# Reading a binder interface on the intein N-terminal splicing region

Target, the intein N-terminal splicing region from Chryseobacterium: MRRTLPLLALLFFISLSTQVFGQSLVIETLDSYNKMGMTEFQNEVKKMNFKLSDKTQSADFVLNEYEHPTYKFKLSKFEYIKDKSQNRIEFEFNNLHDYKKYMEALQRGGYKETEKGKTITKEPYVDYYKGKQHIRMVLPKENQSAPYSILVFK

Starting design, an 89-residue minibinder: MSEEFKKQVEELKKIIDEKKKENLEIVANSKLLSEEEKIKFLEWVIDSFEVVLRIFDKAEKKSSVSYLSFAKGLIEEIQKKVKKEALGQ

Here is the predicted structure of the unmutated complex.
Amino acid sequence: MRRTLPLLALLFFISLSTQVFGQSLVIETLDSYNKMGMTEFQNEVKKMNFKLSDKTQSADFVLNEYEHPTYKFKLSKFEYIKDKSQNRIEFEFNNLHDYKKYMEALQRGGYKETEKGKTITKEPYVDYYKGKQHIRMVLPKENQSAPYSILVFK
Amino acid sequence: MSEEFKKQVEELKKIIDEKKKENLEIVANSKLLSEEEKIKFLEWVIDSFEVVLRIFDKAEKKSSVSYLSFAKGLIEEIQKKVKKEALGQ
């Protein structure tokens, strides 16, 4: 009885921690993806079991989108010809716990909140800066429980 | 296409139309820009929204949240530039 109860609690905590995917894609990892070419980026995200879901190479922009087949998270790399300040990594996920972990990491990492607002489709966002590094956290719209996004600008 | 994604697509489609008209009007009525500057900037706004529409078309056809996010971001930057150049904000 006593040994089986502690073991079940441990398995329960292990199961809960495997649902926290944002800890595996820490801000430093997302930032490193900005510094890679698209081929190296593909190799790295395949290690995380992401699968290519769409790819566009055009005169205006390059976008590679990956999806995790289990969790349906989206991880994308954008490049835009007309405005390099739009170049970024986007990671879309679906839970408040991972959002809070990113918020804690931003605070510990010395990022400063610079702006709060809403996107043109009314998703709340918060912008953070650390020197020239720019991160935007995007929350679900009012009355929605998902999705969340972290945008790590190049 | 999920029902949630379909709602996002319809919402953004309306916003693209509204924002294009709104920004063209702001440029056309600017008191800060010369007529030559207005013509060039109107063309830039039109061309920029054509890119937005191409991205949006991809988002719709592929059911891709990443393309929706990209389109939203570009609209925000177009609006920011229009307000800065045409309204001095």
């Amino acid at each position: 009885m006593r040994r089986t109860l502690p073991l079940l609690a441990l398995l329960f905590f292990i199961s809960l921690s495997t649902q926290v995917f944002g800890q595996s894609l820490v801000i430093e990892t997302l930032d490193s993806y900005n510094k890679m070419g698209m081929t190296e980026f593909q190799n790295e995200v395949k290690k995380m079991n992401f699968k290519l879901s769409d790819k566009t190479q055009s005169a205006d922009f390059v976008l590679n989108e990956y999806e995790h087949p289990t969790y349906k998270f989206k991880l994308s790399k954008f490049e835009y010809i007309k405005d390099k300040s739009q170049n970024r990594i986007e990671f879309e996920f679906n839970n408040l716990h991972d959002y809070k972990k990113y918020m804690e990491a931003l605070q510990r990492g010395g990022y400063k909140e610079t702006e709060k607002g809403k996107t043109i489709t009314k998703e709340p966002y918060v912008d953070y800066y650390k020197g020239k590094q720019h991160i935007r956290m995007v929350l679900p719209k009012e009355n929605q429980s998902a999705p969340y996004s972290i945008l790590v600008f190049k | 296409m999920s029902e949630e994604f379909k709602k996002q697509v319809e919402e953004l489609k309306k916003i693209i139309d509204e924002k294009k008209k709104e920004n063209l009007e702001i440029v056309a009525n600017s008191k800060l820009l010369s007529e030559e500057e207005k013509i060039k900037f109107l063309e830039w706004v039109i061309d920029s929204f054509e890119v937005v529409l191409r991205i949006f078309d991809k988002a719709e056809k592929k059911s891709s949240v990443s393309y929706l996010s990209f389109a939203k971001g570009l609209i925000e930057e177009i609006q920011k530039k229009v307000k800065k150049e045409a309204l001095g904000q």

All structures and binding outcomes described here come from a structure prediction model; none was measured in a laboratory.

## The middle of helix 3

Q: Assess whether L74N, in the binder's helix 3, damages binding to the target.

A: It does; predicted binding suffers badly against the baseline, which for now is the starting design. Leu74 rests against the target's Tyr80. With Asn74 the model no longer places the binder reliably, so no new contacts can be read. A likely reason is that a polar amide is a poor replacement for a greasy side chain beside an aromatic ring. The baseline keeps Leu74.

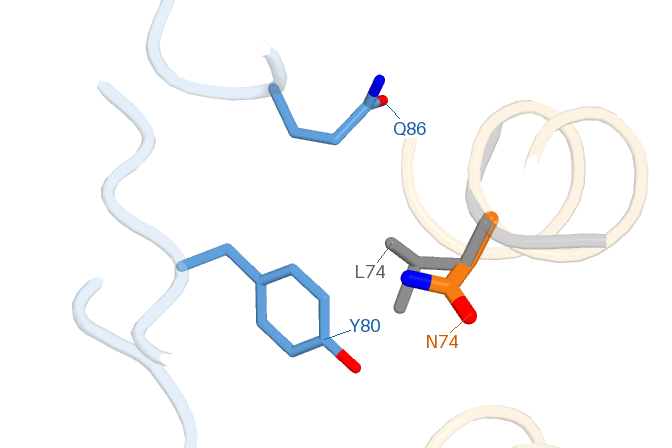
L74N laid onto the earlier design's pose, with the old side chain in gray, the new one in orange, and the target's Tyr80 and Gln86 in blue. Throughout, dashed lines are the polar contacts of just the one model drawn; the text follows the consensus of the predictions, so the two can differ.

Q: Is the F70T variant, also changed in helix 3, a stronger binder?

A: No, it's predicted to be a much weaker one. In the baseline, Phe70 lies against the target's Leu63 and Phe78, a hydrophobic patch. Thr70 is smaller and carries a hydroxyl, and the predicted complex loses its dependable arrangement. The polar group may sit poorly against that patch. Phe70 stays.

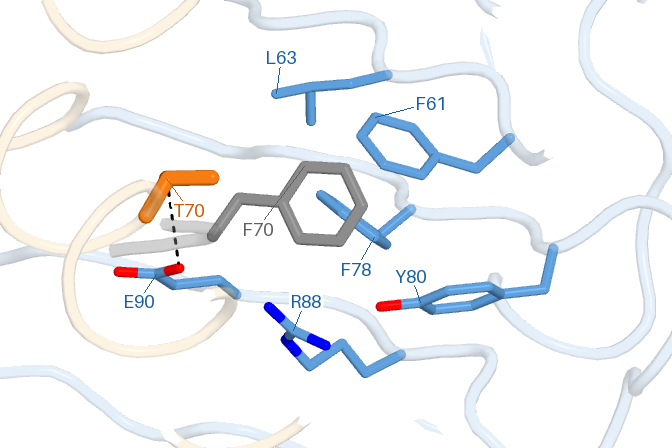
F70T, with the old side chain in gray, the new one in orange, and target residues including Leu63 and Phe78 in blue.

Q: Is the interaction with the target likely to be reinforced by E76R, a little further along helix 3?

A: No, it's likely undermined, and the predicted loss is large. Glu76 forms a salt bridge with the target's Arg136. Arg76 reverses the binder's charge, putting positive where negative was, and the model finds no trustworthy placement. Repulsion between like charges is the probable cause. The baseline is still the starting design.

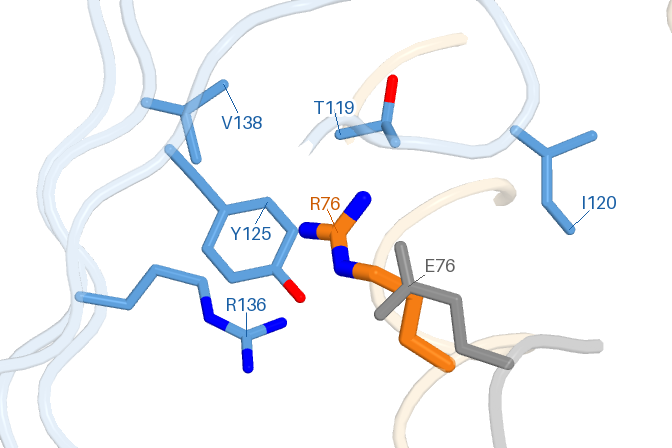
E76R, with the old side chain in gray, the new one in orange, and target residues including Tyr125 and Arg136 in blue.

Q: What's the verdict on F70L/I75R, two mutations in helix 3?

A: Unfavourable, with much weaker predicted binding. Phe70 touches the target's Leu63 and Phe78, while Ile75 sits on the target's Ile120. Neither replacement has a contact that can be trusted, because the pose itself is uncertain. Arg75 brings a charge to a hydrophobic contact, which may well hurt, but the two mutations came together and the blame can't be divided. Both are dropped.

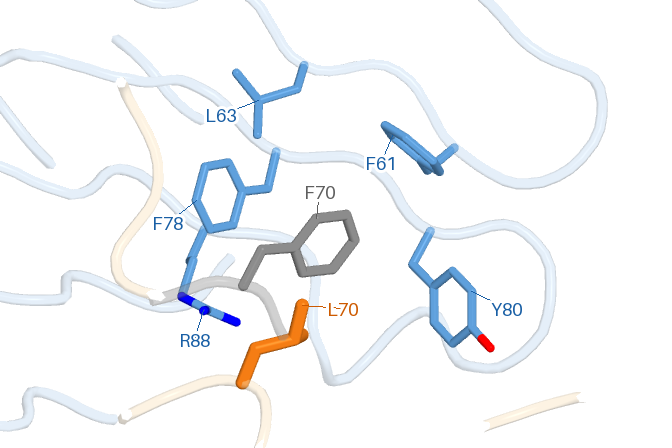
F70L from the double variant, laid onto the earlier design's pose, with the old side chain in gray, the new one in orange, and target residues including Leu63 and Phe78 in blue.

Q: Sorry for my English, but I want to ask: after the F70A mutation, is the binding to the target going down?

A: No, it's predicted to go up instead. Ala70 gives up the contact with the target's Leu63 but keeps the one with Phe78. Nearby, the binder's Ser69 gains a hydrogen bond from its backbone to the target's Arg88, and Leu74 now reaches Phe78 too. Perhaps a side chain that is both small and nonpolar lets the neighbours settle closer; Thr70 was small but polar. F70A is carried forward, and the baseline now has Ala70.

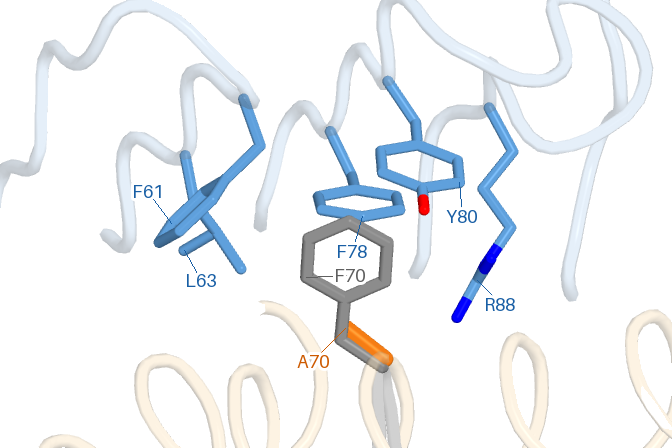
F70A, with the old side chain in gray, the new one in orange, and target residues including Leu63, Phe78 and Arg88 in blue.

## The start of helix 3, and its neighbour helix 1

Q: Assess whether V65T, at the start of helix 3, damages binding to the target.

A: It doesn't; predicted binding improves. Val65 rests against the target's Lys74 and Glu92, both charged. Thr65 makes a hydrogen bond to Glu92 instead. The likely gain is one of polarity: threonine can satisfy a charged neighbour in a way valine can't. V65T joins the baseline, alongside Ala70.

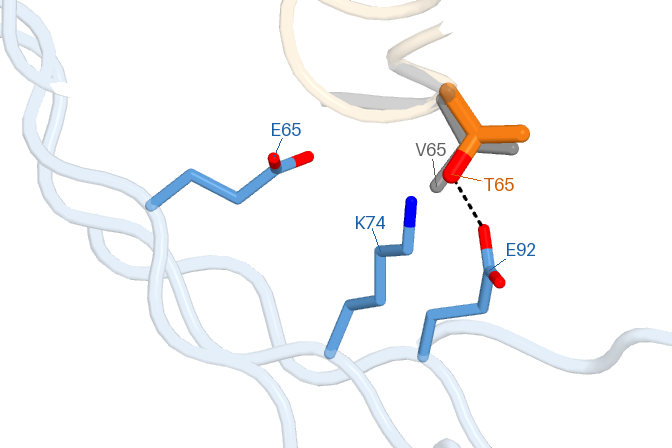
V65T, with the old side chain in gray, the new one in orange, and the target's Glu65, Lys74 and Glu92 in blue.

Q: Is the L12V/E77L variant, with one mutation in helix 1 and one in helix 3, a stronger binder?

A: Yes, it's predicted to be stronger. Leu12 has only slight contact with the target's Ile120 and Thr121, and Val12 keeps just a little with Thr121. The change at 77 is more visible. Glu77 lies against the target's Gln86 but has its negative charge near that of Asp83; Leu77 removes the clash of charges and touches Tyr80, Asp83 and Gln86. That may be the source of the gain, though the pair was never split, so neither mutation can claim it. Both are carried forward.

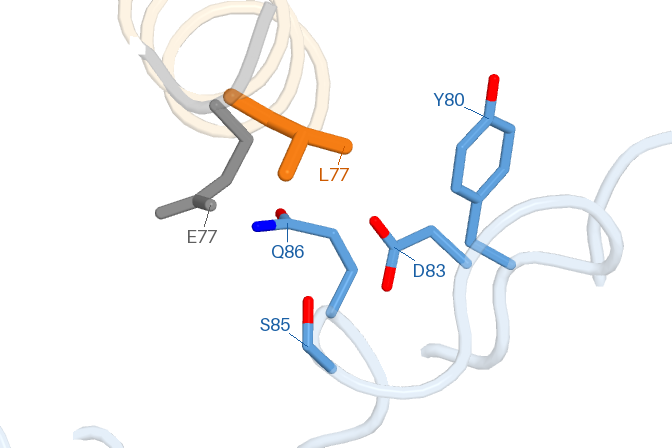
E77L from the double variant, with the old side chain in gray, the new one in orange, and target residues including Tyr80, Asp83 and Gln86 in blue.

## The polar contacts of helices 2 and 3

Q: Is the interaction with the target likely to be reinforced by Y67F/S69N, both in helix 3?

A: No, it's likely undermined, by a large predicted margin. Tyr67 hydrogen-bonds to the target's Asp54 and Thr56, including Thr56's backbone, and also rests against Asp54, Thr56 and Leu63. Phe67 keeps those touching contacts but, lacking the hydroxyl, loses every hydrogen bond. Asn69 retains Ser69's hydrogen bond to the target's Glu90 and adds some contact with it. The missing hydroxyl is the likelier culprit, but the mutations were tested together. The baseline keeps Tyr67 and Ser69.

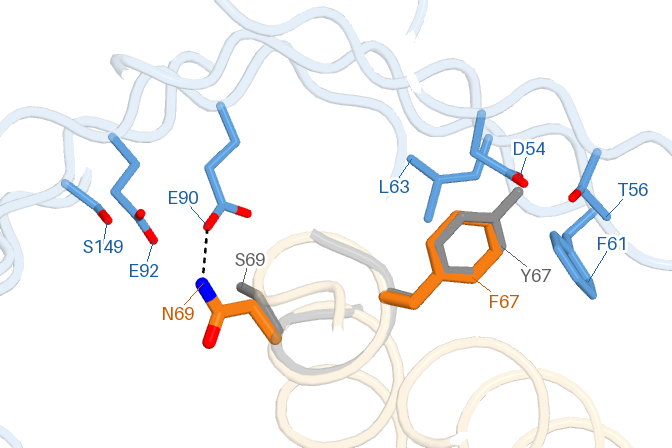
Y67F/S69N, with the old side chains in gray, the new ones in orange, and target residues including Asp54, Thr56 and Glu90 in blue.

Q: What's the verdict on A70D/I75M, again in helix 3?

A: Unfavourable, with far weaker predicted binding. Ala70 touches the target's Phe78 and Ile75 touches its Ile120; in the variant, the model can't settle on a reliable pose. Putting a charged aspartate against an aromatic ring is a plausible cause. Met75 is still hydrophobic, but its own effect can't be separated out here. Ala70 and Ile75 remain.

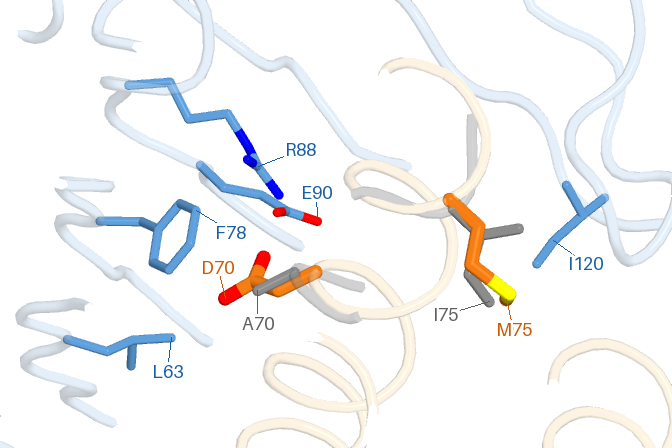
A70D/I75M laid onto the earlier design's pose, with the old side chains in gray, the new ones in orange, and target residues including Phe78 and Ile120 in blue.

Q: Sorry for my English, but I want to ask: after the R54V/K72L mutations, in helices 2 and 3, is the binding to the target going down?

A: Yes, it's predicted to go down, and steeply. Arg54 has a salt bridge with the target's Asp60. Lys72 has one with Glu123, plus a hydrogen bond to Thr121 and contact with Ile120 and Thr121. Both replacements are uncharged, so neither salt bridge can form, and the predicted pose becomes unreliable. Losing two charge pairs probably matters, though how much each contributes is unknown. The baseline is unchanged.

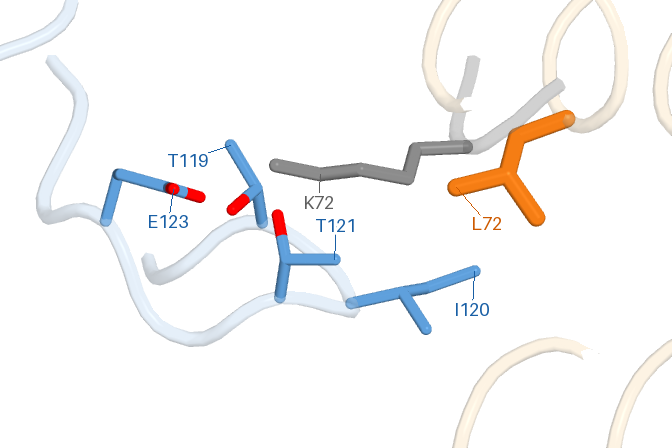
K72L from the double variant, with the old side chain in gray, the new one in orange, and the target's Thr119, Ile120, Thr121 and Glu123 in blue.

Q: Assess whether S69I, in helix 3, damages binding to the target.

A: It does; predicted binding suffers greatly. Ser69 hydrogen-bonds to the target's Glu90. Ile69 can't, and lies against Phe78 instead, while the binder's Leu74 loses its contact with the target's Gln86. The new hydrophobic contact evidently doesn't compensate in the model, probably because a charged glutamate is left without its polar partner. Ser69 stays.

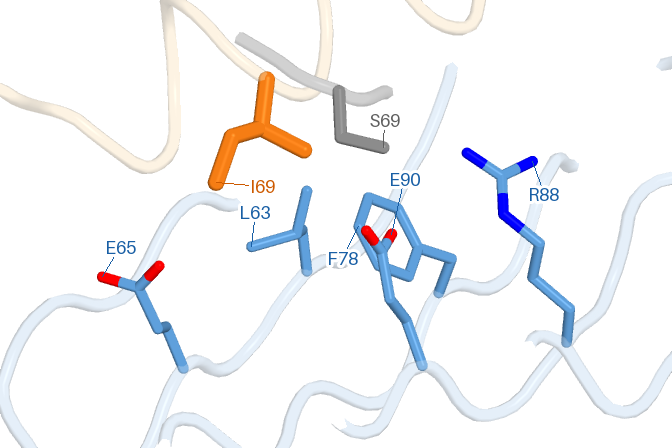
S69I, with the old side chain in gray, the new one in orange, and target residues including Phe78, Arg88 and Glu90 in blue.

Q: Is the L74H variant, in helix 3, a stronger binder?

A: No, it's predicted to be a far weaker binder. Leu74 now rests on the target's Tyr80 and Gln86. His74 still touches Tyr80 and even adds a hydrogen bond to it, but loses Gln86. Elsewhere, the binder's Ile55 leaves the target's Phe78, and Tyr67 loses its hydrogen bond to Thr56's backbone. As with Asn74, a more polar side chain seems to suit this spot badly. Leu74 is kept.

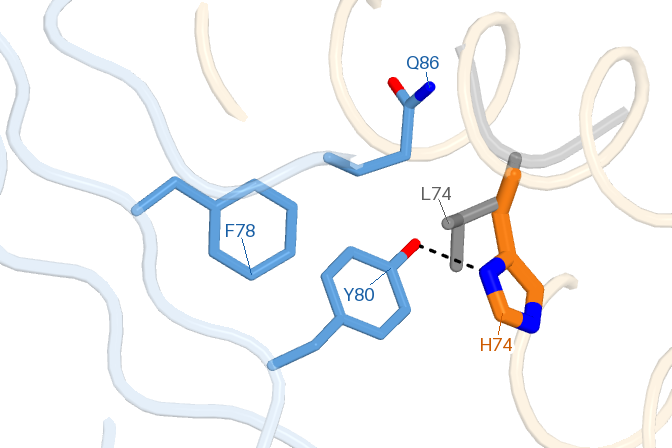
L74H, with the old side chain in gray, the new one in orange, and the target's Phe78, Tyr80 and Gln86 in blue.

## Glu76 and the target's Arg136

Q: Is the interaction with the target likely to be reinforced by E76N?

A: No, it's likely undermined; the predicted drop is clear, though not among the steepest. Glu76's salt bridge with the target's Arg136 disappears, and Asn76 finds no lasting partner on the target. The binder's Leu74 also loses Gln86. Asparagine is polar but uncharged, so it probably can't replace the attraction to arginine. Glu76 stays.

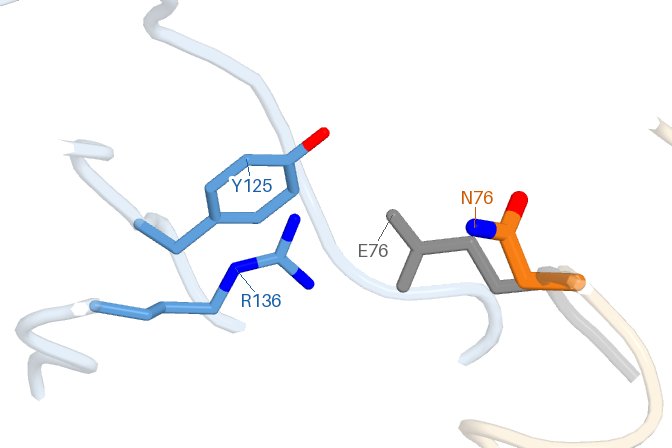
E76N, with the old side chain in gray, the new one in orange, and the target's Tyr125 and Arg136 in blue.

Q: What's the verdict on E76K?

A: Unfavourable, with much weaker predicted binding. Lys76 swaps the negative partner of the target's Arg136 for a positive one, and the model gives no dependable pose. Like charges facing each other are the likely problem. The baseline keeps its glutamate.

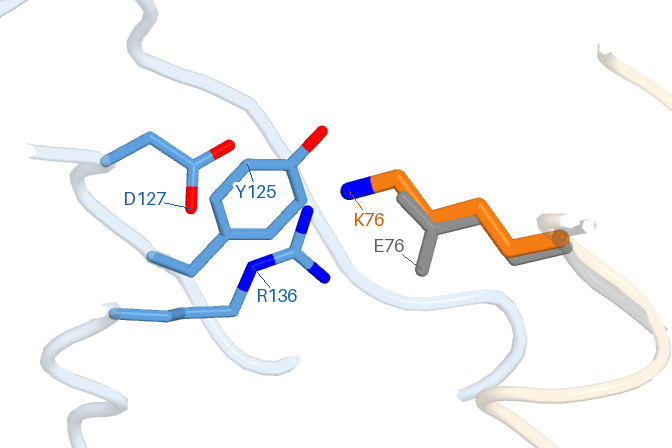
E76K laid onto the earlier design's pose, with the old side chain in gray, the new one in orange, and the target's Tyr125, Asp127 and Arg136 in blue.

Q: Sorry for my English, but I want to ask: after the E76R mutation, now made on the updated baseline, is the binding to the target going down?

A: Yes, it's predicted to go down by a wide margin, as it did from the starting design. This time a contact can be read: Arg76 ends up near the target's Arg136, positive beside positive, where Glu76 had a salt bridge. Repulsion again fits the result. Glu76 remains.

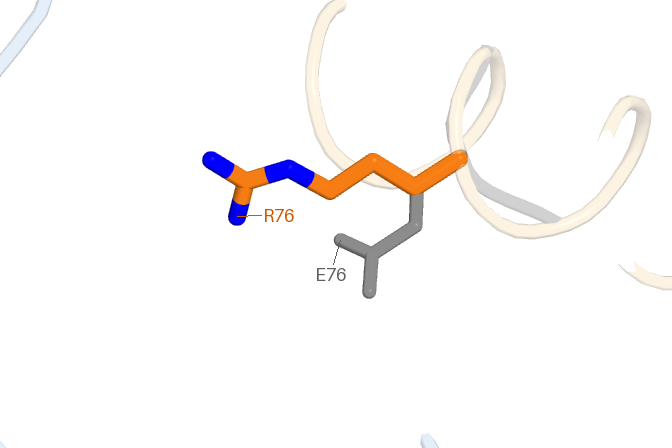
E76R, with the old binder laid onto the new pose, the old side chain in gray and the new one in orange; no target residue is close enough to be drawn.

## Across helices 2 and 3

Q: Assess whether I55Q/K72Q, one mutation in each helix, damages binding to the target.

A: It does; predicted binding suffers severely. Gln55 keeps Ile55's contact with the target's Phe61 but loses Phe78. Gln72 loses Lys72's salt bridge with Glu123, though it hydrogen-bonds to Ile120's backbone. The whole pose shifts: helix 1 gains contacts with Thr121 through Gln8 and Val12, yet Glu11 loses its salt bridge with the target's Lys141, and Arg54 its own with Asp60. Lost charge pairing may explain much of this, but the two mutations can't be told apart. Neither is kept.

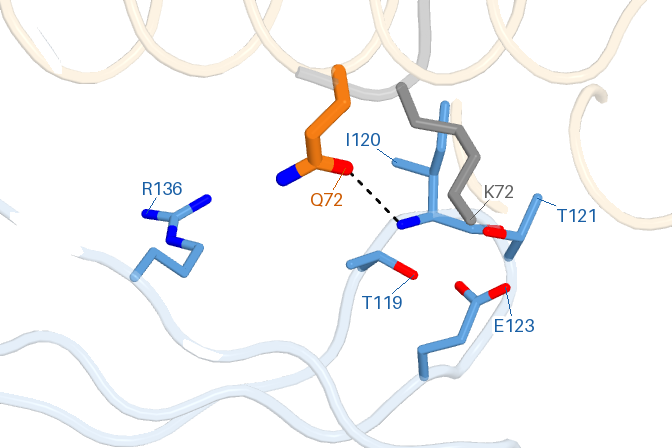
K72Q from the double variant, with the old side chain in gray, the new one in orange, and target residues including Ile120, Thr121 and Glu123 in blue.

Q: Is the E76M variant a stronger binder?

A: No, it's predicted to be a weaker one, by a plain margin. Met76 does find contacts, lying against the target's Thr119 and Tyr125, but the salt bridge with Arg136 is gone. Hydrophobic contact probably doesn't make up for the missing negative charge. Glu76 stays in the baseline.

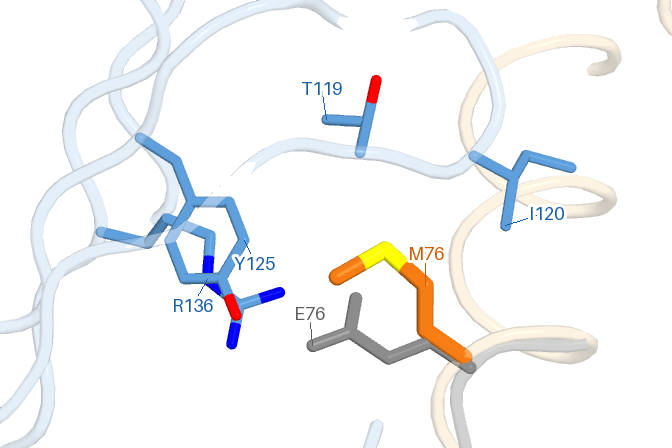
E76M, with the old side chain in gray, the new one in orange, and the target's Thr119, Ile120, Tyr125 and Arg136 in blue.

Q: Is the interaction with the target likely to be reinforced by Y67Q, in helix 3?

A: No, it's likely undermined, with a large predicted loss. Gln67 keeps hydrogen bonds to the target's Asp54 and Thr56, but not the one to Thr56's backbone. It touches Phe61 and gives up its contact with Asp54. Around it, the binder's Thr65 loses its hydrogen bond to Glu92 and Ile55 loses Phe78, despite new hydrogen bonds from Lys62 and Ser64. Glutamine is polar but lacks tyrosine's aromatic ring, which may be why it falls short. Tyr67 stays.

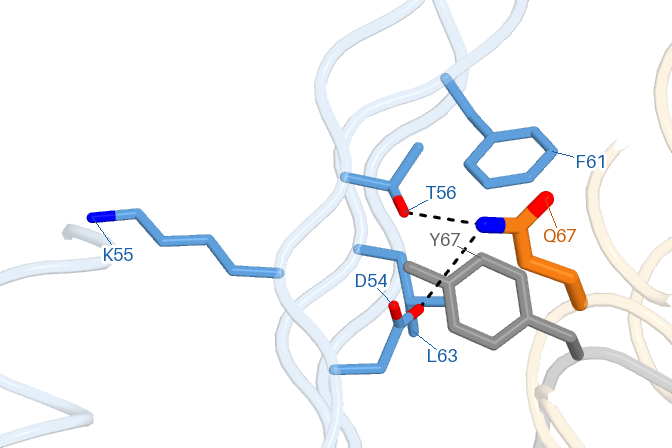
Y67Q, with the old side chain in gray, the new one in orange, and target residues including Asp54, Thr56, Phe61 and Leu63 in blue.

## The best design and what this target wants

The overall best is the starting design with L12V/V65T/F70A/E77L, predicted to bind far more strongly than the start.

Final design: MSEEFKKQVEEVKKIIDEKKKENLEIVANSKLLSEEEKIKFLEWVIDSFEVVLRIFDKAEKKSSTSYLSAAKGLIELIQKKVKKEALGQ

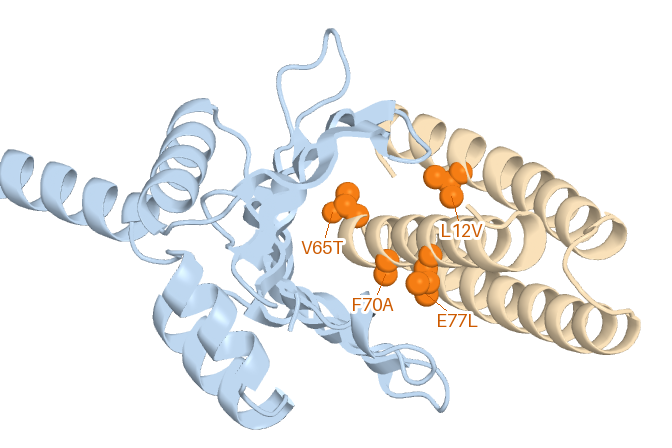
The whole final complex, with the target in pale blue, the binder in pale orange, and the side chains that differ from the start as orange spheres.

The predictions favor a binder whose helix 3 carries most of the interface. At 70, beside the target's Phe78, they favor small and nonpolar: alanine gains where threonine fails, and leucine and aspartate fail only in pairs. At 74, facing Tyr80 and Gln86, they favor leucine over polar asparagine or histidine.

Position 76 calls for a negative charge opposite Arg136. Neutral replacements weaken predicted binding, and positive ones weaken it more. Position 67 favors tyrosine, with its ring and hydroxyl together, although the phenylalanine test included a second mutation. Serine at 69 and threonine at 65 suit the charged Glu90 and Glu92, and isoleucine at 69 is best avoided.

Other lessons are less certain. Leucine at 77 looks sensible beside Asp83, but it arrived with L12V. Arg54, Ile55, Lys72 and Ile75 were changed only in pairs, so keeping their salt bridges and hydrophobic contacts is the cautious choice rather than a proven need. Overall, the predictions favor matching each patch in kind: opposite charge for charge, polar groups for the glutamates, and modest nonpolar side chains near the aromatic rings.